# Changing a minibinder against a B12-binding domain-containing protein

The target was a B12-binding domain-containing protein from the Terrabacteria group.

Target sequence: MTVIGAAIESDAHTVGIDAIFNAKGFAGHYGLERFPAFRTLNLGAQVSCEALLRRAAAEQAEAILVSQVVTQKNVHIHNLTKLIELAEAEDVRDRYLFIVGGPRISHAFAKELGYDAGFGPGSTASTVASYLAQELIARKGSVS

Starting binder: GNEEEEELEEAHYEQLLAIWDDLMAEDDANIAEVNKLVAAAGGDDAAILAIFKDLDKVQQAAQKVFMRRMDAVDEKFEKLFEELERRNQ

Backbone model:
């Protein structure tokens, strides 16, 4: 299962996404790469929505994880919405699970923005891994 | 004044960080156990799904404990800040 992640656009803060992904670890703890079932690619910070979708297609990703630790009013809403709108405009919205994490993220809020799931305070690598495994394995067993 | 307040803020932060660190240590142990079980499952998707469903339950329980502990520490320090403000009137 291939998961690609980034802190998008102007967001330079990677603390939340790094705690879930393996890029640097956080406080001596490492993220999703600890699960052999996942192939993880962390693109880091300040990744444009366009670059993220291009790389997700090139890597044949199954899920896209974004983080937003916003320091300005409503910039996080704009950036998160831009990604979903771009994916819809390119007819790839349904190609991926789109999930978002961050200190101000809730599942309900993420769903309002057009994401599949949101992970806030108290979320760990296991939180995201269990969600991804359940959704992606269920998709394999589904008759389409 | 400001020094006493800064010390209280630092103590508050340190207690929150310790709670976070406990959550991460538990998660590291859970990940190690899951990887052992998945290796033993030999590519059986139904077994792997069951392992991750159990991980979901374990981490949800851990998250609830984490939030309760965070709330308790926040409440404790809210009272301490209120006492400090009263003394400075």
């Amino acid at each position: 299962m291939t998961v690609i992640g980034a802190a998008i656009e102007s967001d330079a803060h990677t603390v939340g996404i790094d705690a879930i992904f393996n890029a640097k670890g956080f406080a001596g703890h490492y993220g999703l790469e600890r699960f052999p079932a996942f192939r993880t690619l962390n693109l880091g910070a300040q990744v444009s929505c366009e670059a993220l979708l291009r790389r997700a297609a090139a890597e044949q990703a199954e899920a896209i994880l974004v983080s937003q630790v916003v320091t300005q009013k409503n910039v996080h809403i704009h950036n998160l919405t831009k990604l979903i709108e771009l994916a819809e405009a390119e007819d790839v919205r349904d190609r991926y699970l789109f999930i978002v994490g961050g200190p101000r993220i809730s599942h309900a809020f993420a769903k309002e923005l057009g994401y599949d799931a949101g992970f806030g305070p108290g979320s760990t690598a296991s939180t995201v891994a269990s969600y991804l495994a359940q959704e992606l394995i269920a998709r394999k067993g589904s008759v389409s | 004044g400001n020094e006493e307040e800064e010390e209280l803020e630092e103590a508050h932060y340190e207690q929150l960080l310790a709670i976070w660190d406990d959550l991460m240590a538990e998660d590291d142990a859970n990940i190690a156990e899951v990887n052992k079980l998945v290796a033993a499952a030999g590519g059986d998707d139904a077994a792997i799904l069951a392992i991750f469903k159990d991980l979901d339950k374990v981490q949800q329980a851990a998250q609830k404990v984490f939030m309760r502990r965070m709330d308790a520490v926040d409440e404790k320090f809210e009272k301490l800040f209120e006492e400090l403000e009263r003394r400075n009137q």

All structures and binding outcomes here were computed, not measured.

## Leucine 23 to arginine, leucine 55 to tyrosine

When binder leucine 23 went to arginine and leucine 55 to tyrosine, predicted binding fell sharply. Leu23 had rested on target Gly122 and Thr124, and Leu55 on target Phe35 and Ser126. No reliable complex emerged afterward. Buried charge or extra bulk could have been responsible.

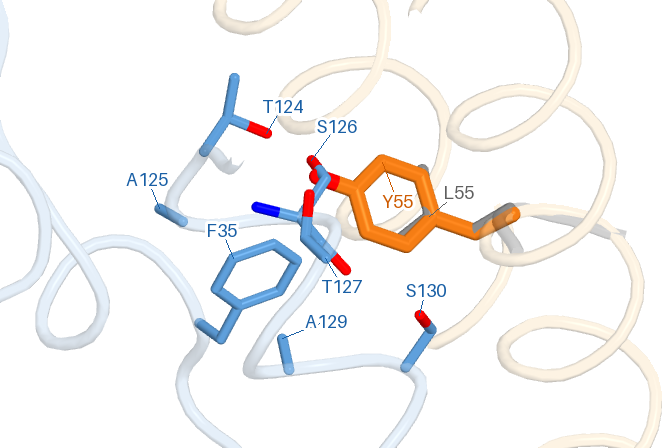
Leucine 55 to tyrosine, overlaid on the earlier pose, with the old side chain gray, the new one orange and target residues, including Phe35 and Ser126, blue. Only one of the repeated predictions is pictured each time, with dashes for its possible hydrogen bonds; some don't hold up in repeat predictions, and the text doesn't count them.

## Aspartate 27 to threonine

Changing binder aspartate 27 to threonine brought a large loss in predicted binding. The aspartate had hydrogen-bonded to target Thr124 and Ser126, and this candidate could not be placed with confidence. Presumably threonine could not replace a carboxylate as their acceptor.

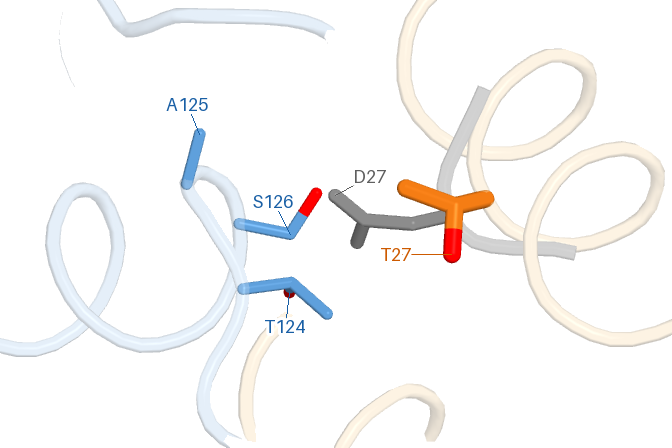
Aspartate 27 to threonine, beside target Thr124, Ala125 and Ser126.

## Aspartate 45 to asparagine, isoleucine 48 to threonine

The candidate carrying aspartate 45 to asparagine and isoleucine 48 to threonine was predicted to bind about as strongly as the running best. Both original residues had grazed target Ile137, and Asp45 also target Lys140. Asn45 settled against Ile137 while Thr48 still only brushed it, and binder Val34 lost contact with target Phe35.

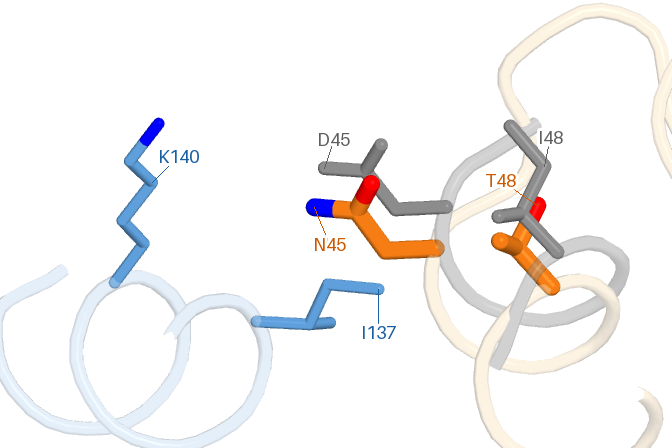
Aspartate 45 to asparagine and isoleucine 48 to threonine, near target Ile137 and Lys140.

## Glutamate 75 to alanine

Binder glutamate 75 to alanine likely left complex formation unaffected. Neither side chain had a lasting target contact. Elsewhere, binder Asn35 slipped off target Pro36, at no evident cost.

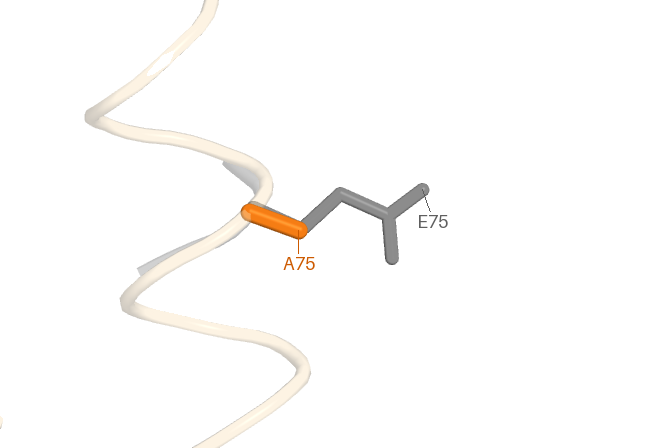
Glutamate 75 to alanine, with the old binder overlaid on the new pose and no target residue nearby.

## Phenylalanine 52 to glutamine

Taken on its own, binder phenylalanine 52 to glutamine strongly disfavored predicted binding. The ring had nestled among target Phe35, Ala129, Ser130 and Ala133, and without it no dependable binding geometry was found. That largely nonpolar patch was probably a poor home for an amide.

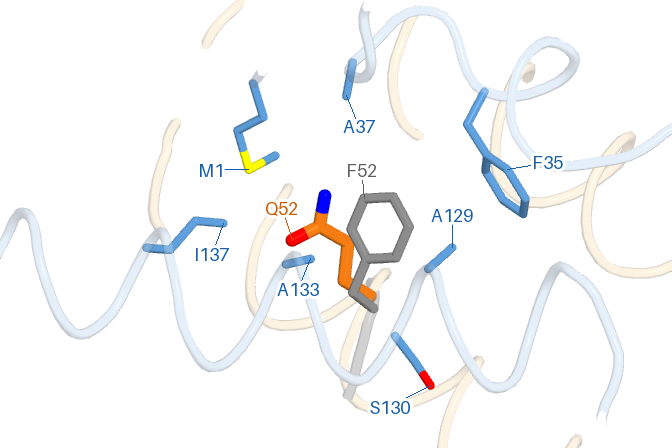
Phenylalanine 52 to glutamine, overlaid on the earlier pose near target Phe35, Ala129, Ser130 and Ala133.

## Phenylalanine 52 to lysine, leucine 55 to histidine

The computed verdict on phenylalanine 52 to lysine with leucine 55 to histidine was much worse binding. These binder residues, a helical turn apart, had both leaned on target Phe35. The candidate had no trustworthy placement, again suggesting that this patch needed hydrophobic partners.

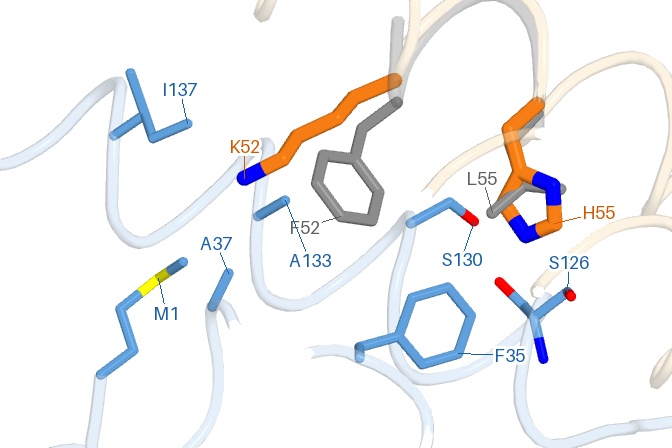
Phenylalanine 52 to lysine and leucine 55 to histidine, overlaid on the earlier pose near target Phe35, Ser126 and Ala133.

## Glutamate 3 to proline, aspartate 56 to glutamine

When binder glutamate 3 went to proline and aspartate 56 to glutamine, predicted binding went up. Position 3 had no steady target contact either way. Asp56 had hydrogen-bonded to target Ser130 and Gln134, whereas Gln56 kept only Gln134. Binder Gln59 gained a hydrogen bond to the backbone of target Gly122, and binder Val34 left target Phe35. These contacts did not clearly explain the gain, and neither change could take sole credit. Both entered the running best.

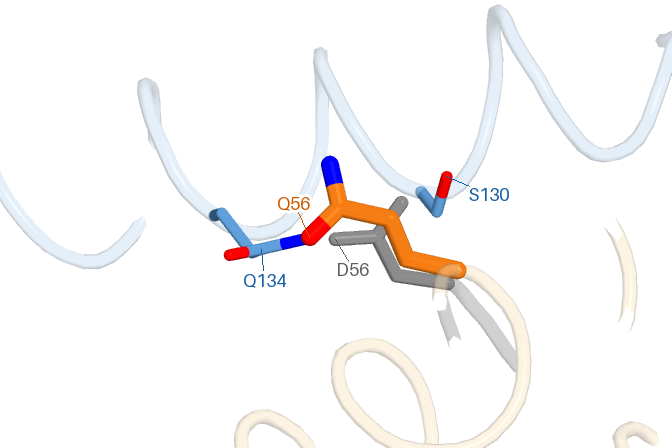
Aspartate 56 to glutamine, beside target Ser130 and Gln134.

## Aspartate 27 to arginine, leucine 55 to phenylalanine

For aspartate 27 to arginine with leucine 55 to phenylalanine, the predicted consequence was a heavy loss. Binder Asp27 had hydrogen-bonded to target Thr124 and Ser126, while binder Leu55 had touched target Phe35, Ser126 and Ser130. No convincing complex remained, perhaps through crowding, lost hydrogen bonds or both.

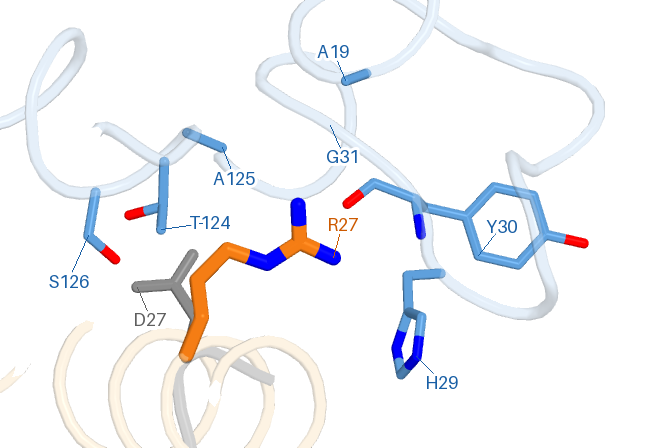
Aspartate 27 to arginine, overlaid on the earlier pose near target His29, Thr124 and Ser126.

## Phenylalanine 66 to glutamine

The phenylalanine 66 to glutamine candidate was predicted to engage the target far less strongly than the running best. The binder's ring had lain against target Gly122, and with glutamine the docking became uncertain. Glycine leaves its backbone exposed, which plausibly suited a flat aromatic face.

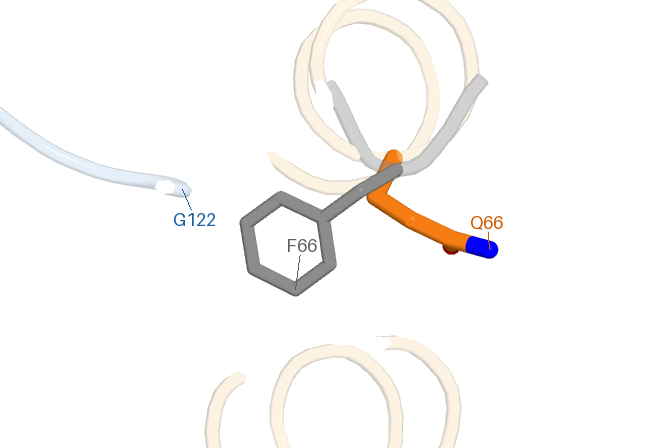
Phenylalanine 66 to glutamine, beside target Gly122.

## Glutamine 59 to alanine

Binder glutamine 59 to alanine likely favored complex formation. Glutamine had hydrogen-bonded to target Thr127 and the Gly122 backbone, and touched Ser126. Alanine kept only Ser126. However, binder Asp27 gained a hydrogen bond to the backbone of target Ala125, and binder Gln56 met target Ser130, although binder Leu49 lost target Ile137. A small, helix-friendly residue may have let its neighbors seat better. This candidate became the running best.

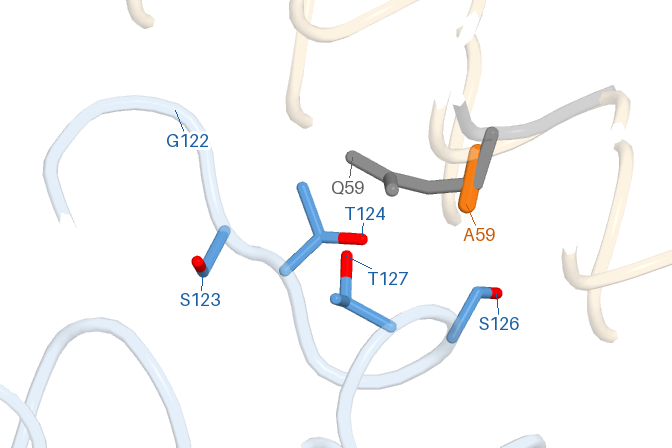
Glutamine 59 to alanine, near target Gly122, Ser126 and Thr127.

## Aspartate 28 to tryptophan, asparagine 35 to tyrosine

Taken together, aspartate 28 to tryptophan and asparagine 35 to tyrosine greatly weakened predicted binding. Both binder residues had held target Arg34, Asp28 by a salt bridge and Asn35 by a hydrogen bond to its backbone. Trp28 instead lay on target Tyr30, and Tyr35 kept only the existing contact with target Pro36. Aromatic packing apparently could not repay the lost polar links.

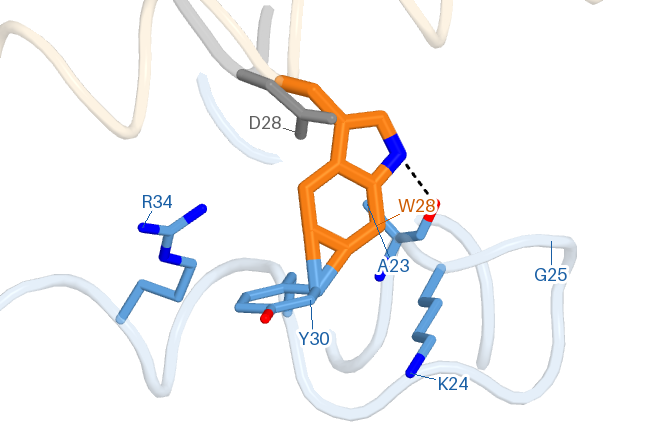
Aspartate 28 to tryptophan, near target Tyr30 and Arg34.

## Alanine 50 to glutamate, glutamate 75 to alanine

The verdict on alanine 50 to glutamate with glutamate 75 to alanine was steady predicted binding. Neither binder position held a consistent target contact before or after, and the running best stood.

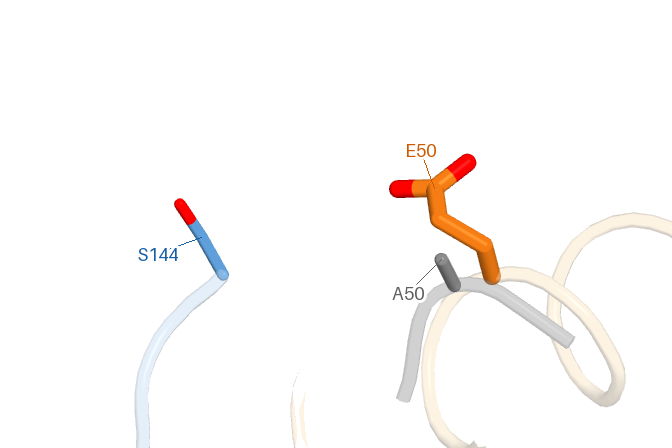
Alanine 50 to glutamate, with target Ser144.

## Phenylalanine 66 to leucine

When binder phenylalanine 66 went to leucine, predicted binding dropped steeply. Leucine still touched target Gly122, but binder Leu23 lost that glycine, and binder Asp27 lost its bond to the backbone of target Ala125. With glutamine also failing here, the ring's size and shape seemed to matter beyond hydrophobicity.

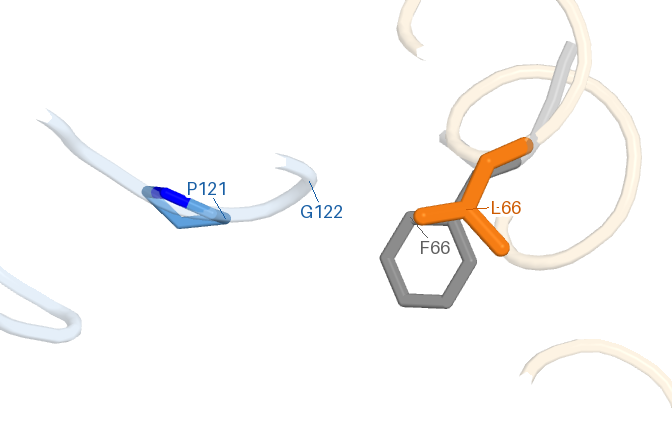
Phenylalanine 66 to leucine, beside target Pro121 and Gly122.

## Aspartate 27 to leucine, asparagine 35 to alanine

Binder aspartate 27 to leucine with asparagine 35 to alanine produced a large predicted loss. The old side chains had hydrogen-bonded to the target, Asp27 at Thr124, Ala125 and Ser126, and Asn35 at Arg34. Neither new side chain could make such bonds, which may be why no credible complex appeared.

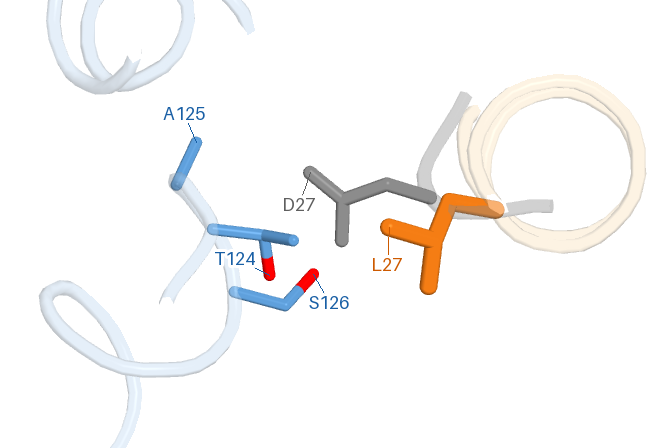
Aspartate 27 to leucine, overlaid on the earlier pose beside target Thr124, Ala125 and Ser126.

## Leucine 49 to phenylalanine, alanine 50 to glutamate

The candidate with leucine 49 to phenylalanine and alanine 50 to glutamate was predicted to bind more strongly than the running best, and replaced it. Binder Leu49 had touched target Gln134, and the larger Phe49 also reached target Ile137. Binder Glu50 found no steady partner, and binder Asp27 lost its bond to target Ala125. Since Glu50 had appeared in a neutral pair earlier, the ring's hydrophobic reach seemed the likelier cause, though it was never tested alone.

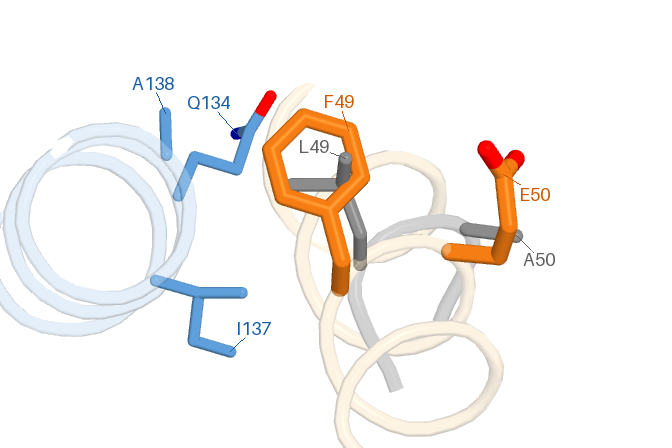
Leucine 49 to phenylalanine and alanine 50 to glutamate, near target Gln134, Ile137 and Ala138.

## Leucine 17 to lysine, glutamine 56 to glutamate

Binder leucine 17 to lysine with glutamine 56 to glutamate likely made little difference to complex formation. Lys17 skimmed target Phe21, where leucine had made no lasting contact. Glu56 kept the hydrogen bond to target Gln134 but lost contact with Ser130. Neither change was kept.

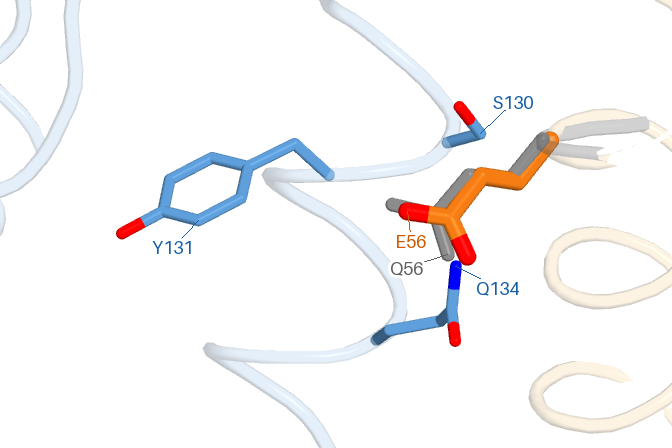
Glutamine 56 to glutamate, near target Ser130, Tyr131 and Gln134.

## Glutamine 63 to methionine

On its own, binder glutamine 63 to methionine disfavored predicted binding. Both side chains touched target Gly122, but only glutamine hydrogen-bonded to target Ser123 and the Pro121 backbone. This loop appeared to reward an amide over a nonpolar chain of similar length.

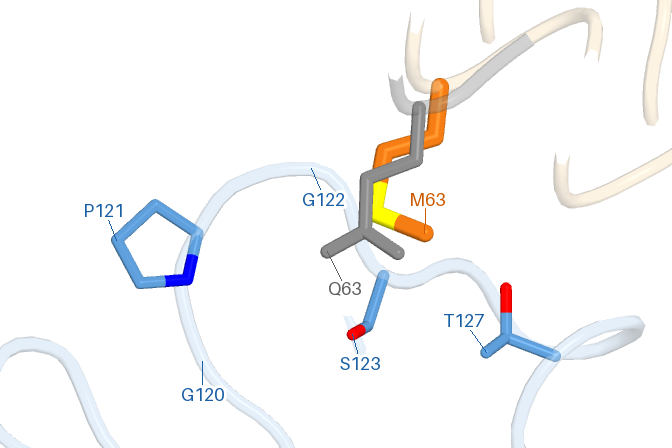
Glutamine 63 to methionine, beside target Pro121, Gly122 and Ser123.

## Methionine 67 to leucine

For binder methionine 67 to leucine, the computed verdict was essentially unchanged binding. Both residues rested on target Pro121, so either hydrophobic chain seemed adequate. Binder Trp20 picked up a contact with target His29, but the running best kept its methionine.

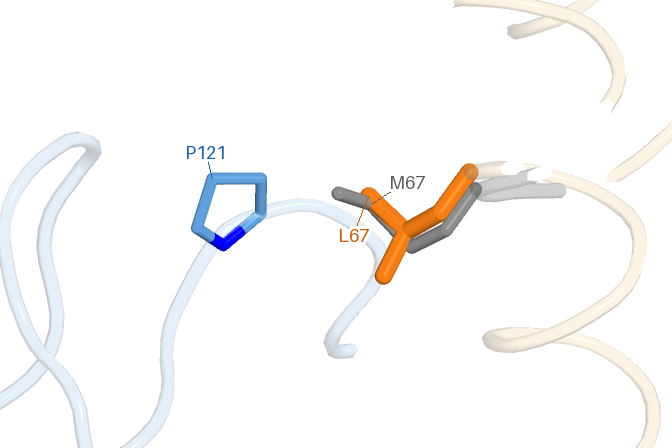
Methionine 67 to leucine, beside target Pro121.

## The overall best and what the target wanted

The overall best carried glutamate 3 to proline, leucine 49 to phenylalanine, alanine 50 to glutamate, aspartate 56 to glutamine and glutamine 59 to alanine. Its interface was confidently modelled, and its predicted binding far surpassed the start's.

Final binder: GNPEEEELEEAHYEQLLAIWDDLMAEDDANIAEVNKLVAAAGGDDAAIFEIFKDLQKVAQAAQKVFMRRMDAVDEKFEKLFEELERRNQ

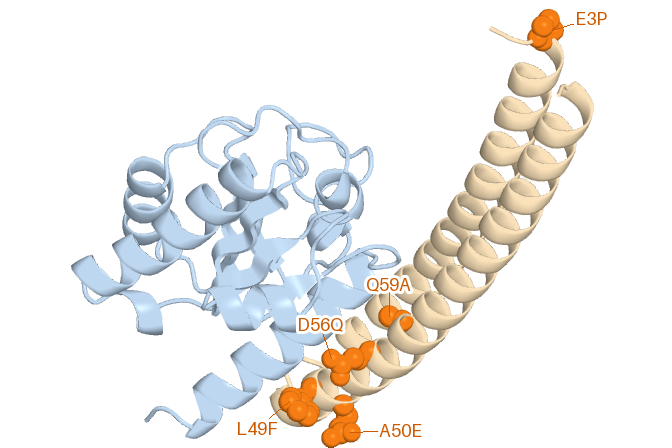
The final complex, with the target pale blue, the binder pale orange and side chains that differ from the start as orange spheres.

On the binder's first helix, the predictions favored polar anchors: Asp27 for target Thr124 and Ser126, and Asp28 and Asn35, judged only in combination, for target Arg34. On the second, they favored aromatic rings, with Phe52 in the patch around target Phe35, Phe66 over target Gly122 and probably Phe49 against target Ile137. They also preferred a small residue at 59 and a hydrogen-bonding amide at 63, and accepted glutamine or glutamate at 56 and methionine or leucine at 67.

The predictions argued against replacing Asp27, Phe52 or Phe66, and against trading the polar anchors for nonpolar bulk. Binder Leu23 and Leu55 also looked worth keeping, although larger or more polar replacements were tried only in paired changes.